The target is a GlnR/MerR family transcription regulator from Listeriaceae, possibly a single domain of the full protein. The binder is a nanobody (VHH), numbered sequentially along its chain.

Target sequence: MYRIGEFAEMTGLTKETLRYYAQIELLTPVFVEPRNKYSYYDNNSFLVARLLVYLRRFDFSIQEMLMVVHDRSLDELEEILKEKKVALRQQIVDTEAIISEIDGFLEMEE

Starting nanobody: QVQLVESGGGLVQPGRSLRLSCAASGYTGSFLLVAWYRQAPGKQRELVASILLTGFTSYADSVKGRFTISRDNGKNTVYLQMNSLKPEDTAVYYCNVGQGKYWGQGTQVTVSS

Backbone model:
Amino acid sequence: MYRIGEFAEMTGLTKETLRYYAQIELLTPVFVEPRNKYSYYDNNSFLVARLLVYLRRFDFSIQEMLMVVHDRSLDELEEILKEKKVALRQQIVDTEAIISEIDGFLEMEE
Amino acid sequence: QVQLVESGGGLVQPGRSLRLSCAASGYTGSFLLVAWYRQAPGKQRELVASILLTGFTSYADSVKGRFTISRDNGKNTVYLQMNSLKPEDTAVYYCNVGQGKYWGQGTQVTVSS
């Protein structure tokens, strides 16, 4: 088992993030010592934490991550991922349009 | 209501292979995480391998490169392929779902000359 400090180092999550995830039941410790309230995590916790780090990188909201963890539907996860891909592709299109507008301004000044 | 049945254990010589299965019934969804644990006589139960709904896996250092966990979501079944078995792998193997909530009865694996 790992205490919160060691687990934060292992996962790249801050202790503040881990406390928040425990508070909202997104990732909870496997054991909390009754006397000192220290939280402990295990290798299963680590595997779930790795998933959450990827979901955050993919721009999942807290609510979307809660649905993944608690609803446990592979089909639903795949649909959200497809939606994230569409959103990212639209951002690429929008950004390319802005670049073209800048090019237009630069040519007008020449 | 959820029932887990492990199978595939047995007595084998060192260096041989076994494939364990864990079949779940009484549940219509997919579990977020399925794990294999093992417990040798007089020792604490230890986590051996885990697999997430997404296919991400984790292994204990003692079994990395020798054991492979996999899942068949269509059958709600999880497998543990155990290669290059050693006497130290002798234990009762349990599958676990629901993050500790549901346990199987266990299947004995004995590796001995």
């Amino acid at each position: 088992m790992y205490r919160i400090g060691e687990f934060a180092e292992m996962t790249g999550l801050t202790k503040e993030t881990l406390r928040y995830y425990a508070q909202i039941e997104l990732l909870t410790p496997v054991f909390v010592e009754p006397r000192n309230k220290y939280s402990y995590y295990d290798n299963n916790s680590f595997l779930v934490a790795r998933l959450l780090v990827y979901l955050r990188r993919f721009d999942f909201s807290i609510q979307e991550m809660l649905m993944v963890v608690h609803d446990r539907s592979l089909d639903e996860l795949e649909e959200i991922l497809k939606e994230k891909k569409v959103a990212l592709r639209q951002q690429i299109v929008d950004t390319e349009a802005i670049i073209s507008e800048i090019d237009g301004f630069l040519e007008m000044e020449e | 209501q959820v029932q887990l049945v492990e199978s595939g254990g047995g007595l084998v010589q060192p260096g041989r292979s076994l494939r364990l299965s864990c079949a779940a019934s009484g549940y219509t969804g997919s579990f977020l995480l399925v794990a294999w644990y093992r417990q040798a006589p007089g020792k604490q139960r230890e986590l051996v391998a885990s697999i997430l709904l997404t296919g991400f896996t984790s292994y204990a250092d003692s079994v990395k490169g020798r054991f492979t966990i996999s899942r068949d979501n269509g059958k709600n079944t999880v497998y543990l392929q155990m290669n290059s078995l050693k006497p130290e792998d002798t234990a009762v193997y349990y599958c676990n779902v629901g993050q500790g909530k549901y346990w199987g009865q266990g299947t004995q694996v004995t590796v001995s000359s």

The site is largely helical, with the polar target residues N43 and N44 beside a hydrophobic stretch comprising L47, V48, L51 and Y54. Initially, binder Y37 and S50 hydrogen-bond to N44, CDR2 covers much of the hydrophobic stretch, and CDR1 reaches the target loop at R72. All structures and binding outcomes are computed, and none has been checked by experiment.

Under S30Q+S50L, predicted binding is far worse than for the starting design, and no reliable pose emerges. Binder S30, in CDR1, only grazes target R72, whereas S50, in CDR2, hydrogen-bonds to N44. A leucine side chain cannot make that bond, a plausible cost, although the two changes are not separated.

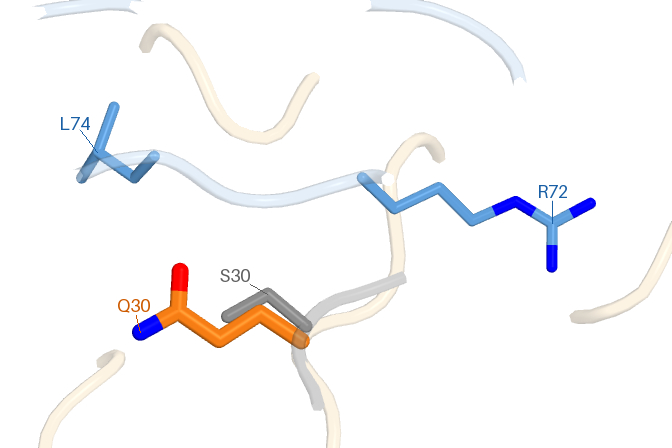
S30Q laid onto the earlier pose near target R72 and L74, with the old side chain in gray, the new one in orange and target residues in blue. Only one of the repeated predictions is pictured each time, with dashes for its possible hydrogen bonds; only those that persist from model to model count as bonds in the text.

The model suggests that F56L leaves affinity lower than before. In the current lead, F56 of CDR2 rests against target Y54, while the variant cannot be placed with confidence. Leucine is also hydrophobic, so the loss may reflect the missing flat aromatic face.

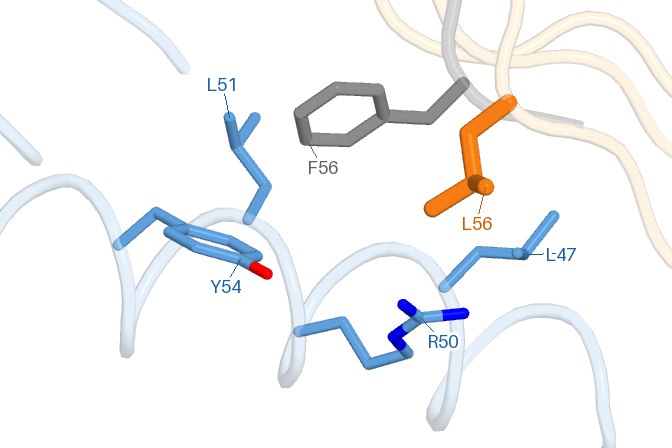
F56L with target L47, R50, L51 and Y54.

The L33R+L53M variant is predicted to bind much less strongly, and its pose is uncertain. Binder L33, in CDR1, lies against target N44 and L47, and L53, in CDR2, against L74. Arginine would bring a charge to a partly nonpolar contact, but a contribution from the methionine cannot be excluded.

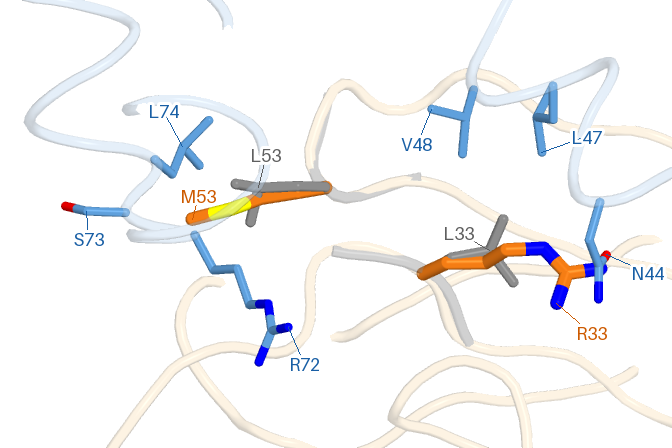
L33R+L53M laid onto the earlier pose, with target N44, L47, R72 and L74.

For the complex, L32E+T57M is predicted to be strongly affinity-reducing, with no dependable pose. Binder L32, in CDR1, contacts target V48, V69 and R72, while T57, in CDR2, merely brushes L47 and R50. Glutamate could in principle pair with R72, but burying its charge beside two valines is likely to be costly.

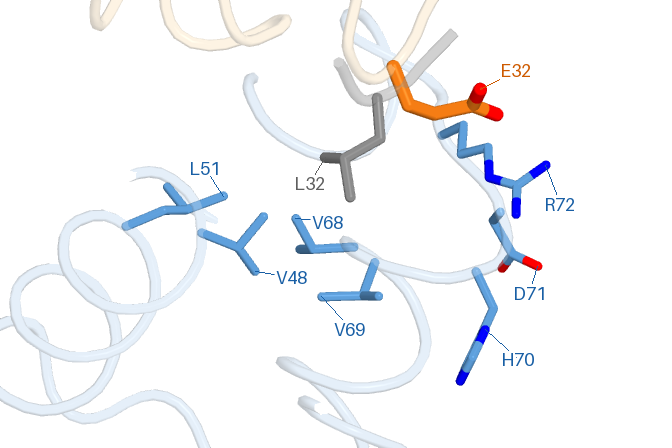
L32E laid onto the earlier pose, with target V48, V69 and R72.

Under S50Q+L53D, modelled binding is far worse and the pose is unresolved. Glutamine remains polar but may be too long to reproduce the hydrogen bond from binder S50 to target N44. Aspartate puts a charge where binder L53 meets the nonpolar target L74. Either could account for the loss.

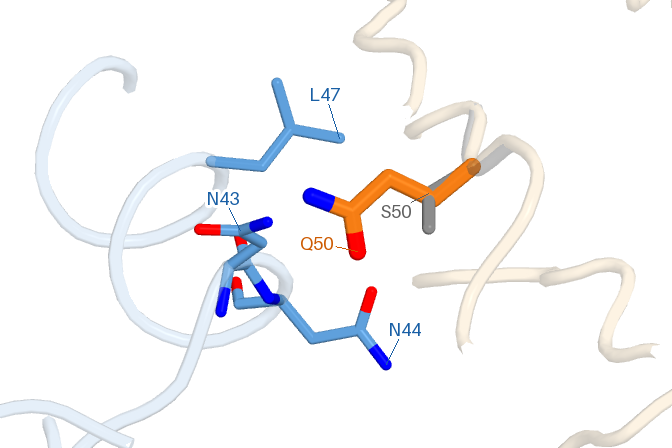
S50Q laid onto the earlier pose, with target N43, N44 and L47.

The model suggests that L33F+A35P+S50L leaves affinity far lower, without a trustworthy pose. All three binder positions face target N44: L33 through packing, A35 of CDR1 marginally, and S50 through its hydrogen bond. Added bulk, a lost hydroxyl and a backbone-constraining proline are all possible causes.

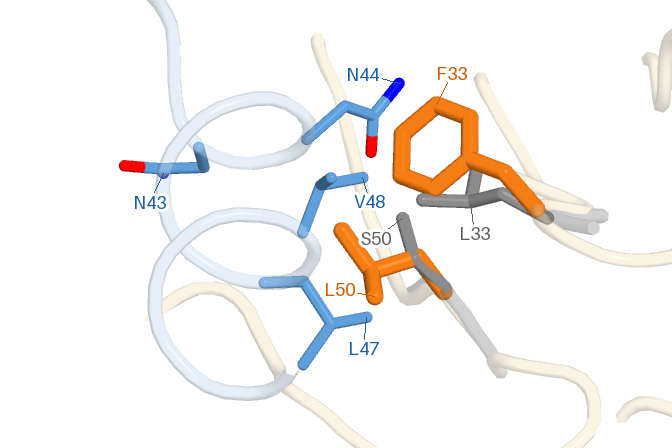
L33F+S50L laid onto the earlier pose, with target N43, N44, L47 and V48.

The S30E+F56I variant is expected to bind far less strongly, and no pose is well supported. A glutamate near target R72, which binder S30 skims, might seem complementary, but the candidate also removes the ring that meets target Y54. The result agrees with F56L, although it does not isolate position 56.

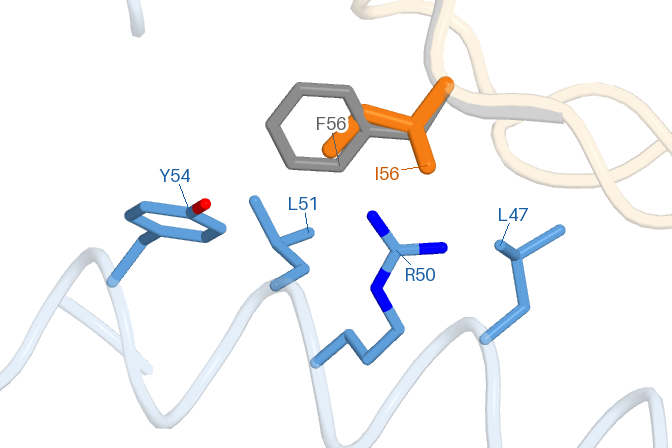
F56I laid onto the earlier pose, with target L47, R50, L51 and Y54.

In the computed complex, L33M+L52M is strongly affinity-reducing, and the binder's placement is doubtful. L33 contacts target N44 and L47, and L52, in CDR2, contacts L47 and L51. Methionine is nonpolar but unbranched and flexible, which suggests that shape matters at one or both positions.

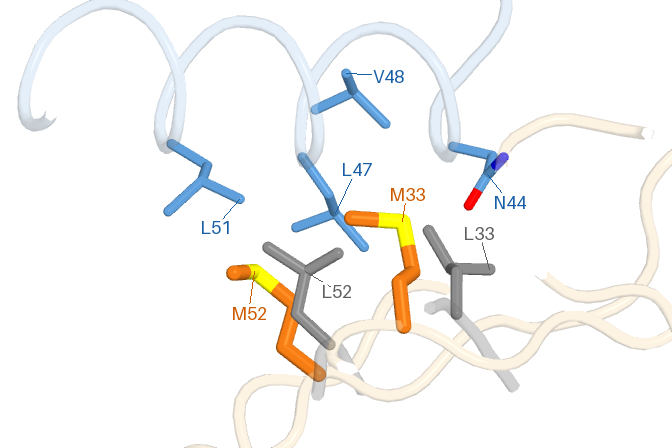
L33M+L52M with target N44, L47, V48 and L51.

Under S30T+L52M+T57S, binding is expected to be far worse, with no credible pose. Binder S30 and T57 touch the target only lightly, and their replacements are conservative. Suspicion therefore falls on the exchange of L52, which sits on target L47 and L51, though it is not tested alone.

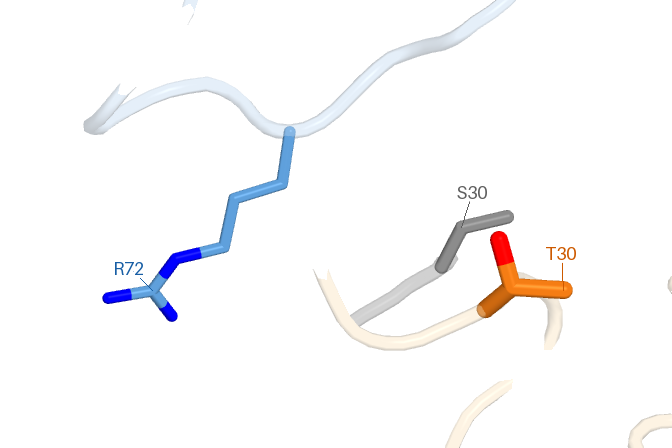
S30T laid onto the earlier pose, with target R72.

The model suggests that G29S+L53A+K101R leaves affinity higher than before. Binder position 29, in CDR1, has no stable contact as either residue, A53 gives up the packing on target L74, and R101, in CDR3, just reaches H70. Elsewhere, binder L32 gains contacts with target L51 and V68 and a backbone hydrogen bond to D71, while L33 loses target L47. The benefit may thus be indirect, through a reseating of CDR1. All three changes are carried forward in the current lead.

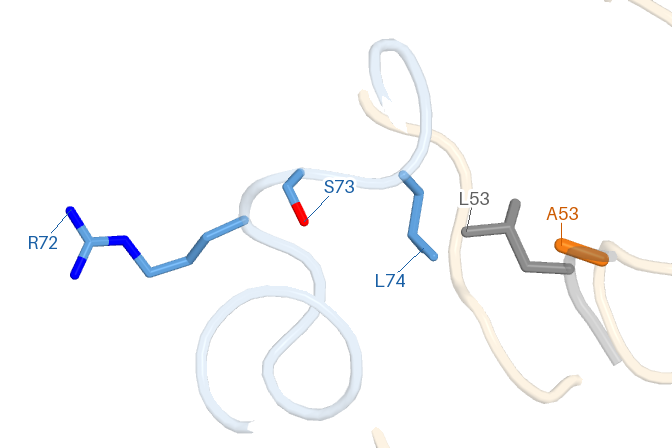
L53A with target R72, S73 and L74.

The L52I+T54F variant is predicted to bind more strongly than the current lead. Binder I52 keeps target L47 and L51 and adds V48. Nearby in CDR2, T54 hardly reaches target L51, whereas F54 packs against both L51 and L81, so both new side chains appear to fill hydrophobic space. Binder S30 and L32 also form backbone-to-backbone hydrogen bonds with target L74 and R72, respectively, and L32 gains packing on R72. L32 gives up V69 and its bond to D71, and binder Q99 loses a bond to the V69 backbone. This candidate becomes the current lead.

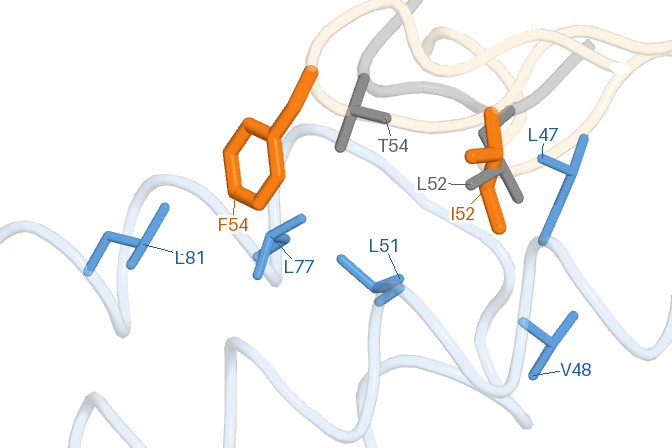
L52I+T54F with target L47, V48, L51, L77 and L81.

For the complex, F31Q is predicted to be affinity-enhancing, and it is kept. This CDR1 position makes only glancing contact with target R72 and L74 before and after, so its own contacts do not explain the gain. Binder L32 picks up target S73, and binder G98 loses a backbone hydrogen bond to R72. Binder R101 also no longer lies close to R72, which may relieve repulsion between the positive charges.

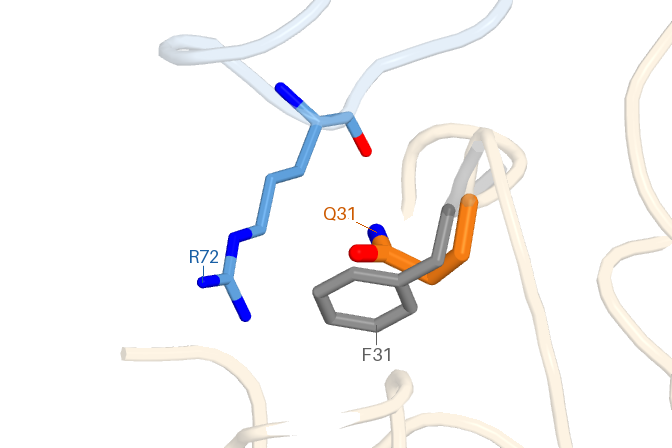
F31Q with target R72.

Under I52L, predicted binding is far worse than for the current lead. The restored leucine keeps target L47 and L51 but loses V48. Binder F54 gains target L77 at the expense of Y54 and F58, which it contacts in the lead, and binder L32 loses S73. This single change isolates the value of I52, whose branching close to the backbone seems both to reach V48 and to help seat the neighboring ring.

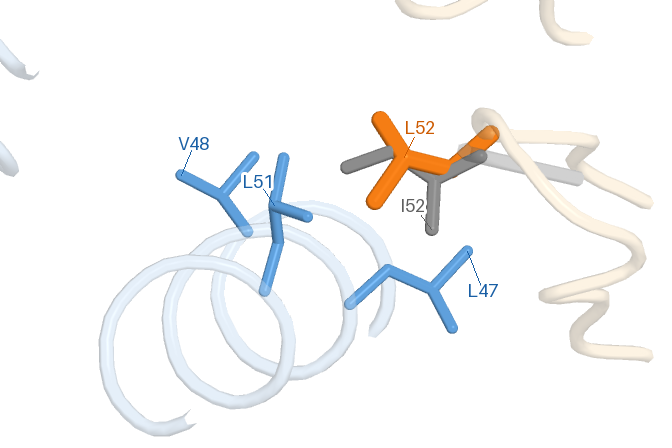
I52L with target L47, V48 and L51.

The model suggests that F54M+G98V leaves affinity far lower. Binder F54 nestles among target L51, Y54, L55, F58 and L81, whereas M54 only skims L74 and E78. In CDR3, V98 presses on target N44 and L47, where glycine scarcely touched N44. The pose shifts, and binder L33 and framework L47 trade N44 for nonpolar contacts. Loss of the aromatic anchor, crowding at N44, or both may be responsible.

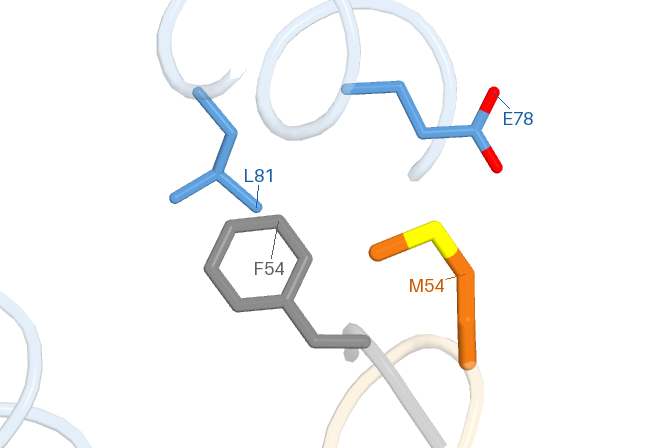
F54M with target E78 and L81, the earlier binder laid onto the new pose.

The Q99E variant is expected to bind about as strongly as the current lead and is not adopted. In CDR3, Q99 lightly touches target T28, V30 and R72, while E99 retains only a slight contact with R72. Binder K75 gains packing on target L74 and a salt bridge to E78, and binder L32 loses S73. Position 99 appears too peripheral for the added charge to matter much.

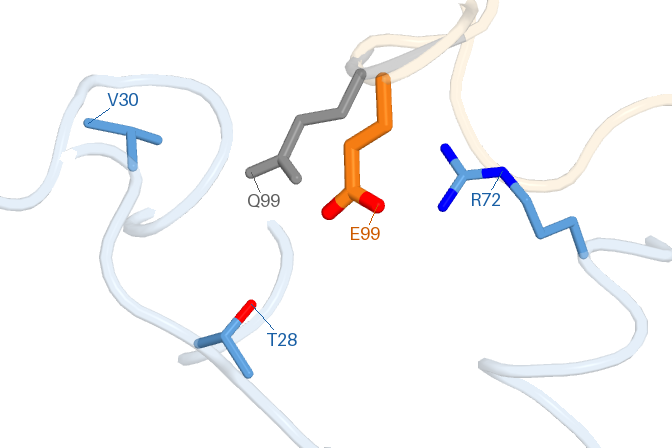
Q99E with target T28, V30 and R72.

In the modelled complex, L32Y+I51T is strongly affinity-reducing. Binder L32 packs on target L51, V68, R72 and S73 and shares a backbone hydrogen bond with R72. Y32 contacts only V69 and R72 and lacks that bond, suggesting that the ring does not fit the leucine's niche. Binder position 51, in CDR2, barely meets target L47 as either residue, though an indirect effect remains possible. Binder F54 also loses target Y54 and F58, S58 loses a hydrogen bond to N43, and R101 again approaches R72.

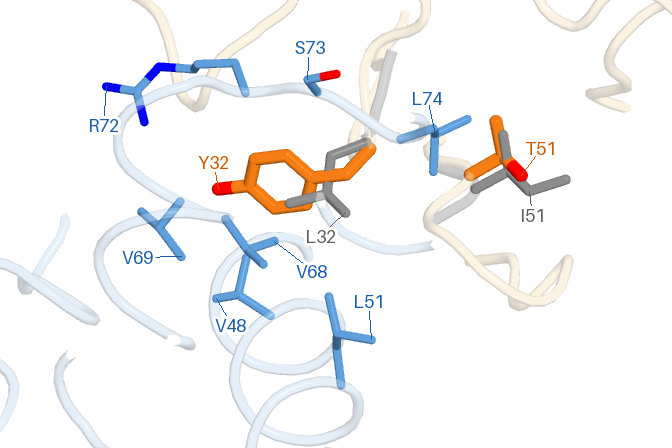
L32Y+I51T with target L51, V68, V69, R72 and S73.

The best design overall carries G29S+F31Q+L52I+L53A+T54F+K101R. It is predicted to bind far better than the starting nanobody, and its interface is modelled with confidence.

Final nanobody: QVQLVESGGGLVQPGRSLRLSCAASGYTSSQLLVAWYRQAPGKQRELVASIIAFGFTSYADSVKGRFTISRDNGKNTVYLQMNSLKPEDTAVYYCNVGQGRYWGQGTQVTVSS

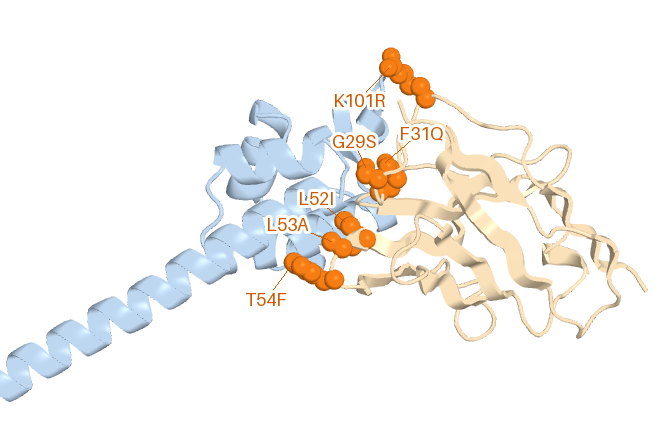
The final complex, with the target in pale blue, the binder in pale orange and side chains that differ from the start as orange spheres.

For this target, the predictions favor closely fitted hydrophobic side chains flanked by hydrogen bonds. In CDR2, they favor isoleucine at 52 against target L47, V48 and L51, phenylalanine at 54 among L51, Y54, L55, F58 and L81, and phenylalanine at 56 against R50 and Y54. In CDR1, leucine at 32 fits between the helices and the loop, binder S29, S30 and L32 hydrogen-bond to target S73, L74 and R72, respectively, and glutamine is preferred to phenylalanine at 31. At the polar edge, binder Y37 and S50 bond to target N44, with L33 packed alongside, and binder S58 bonds to N43.

The predictions most directly disfavor leucine at binder positions 52 and 56. On the weaker evidence of combined changes, they also argue against methionine at 33, 52 or 54, charged or aromatic residues at 32 or 33, and larger side chains at 50 or 98, next to target N44.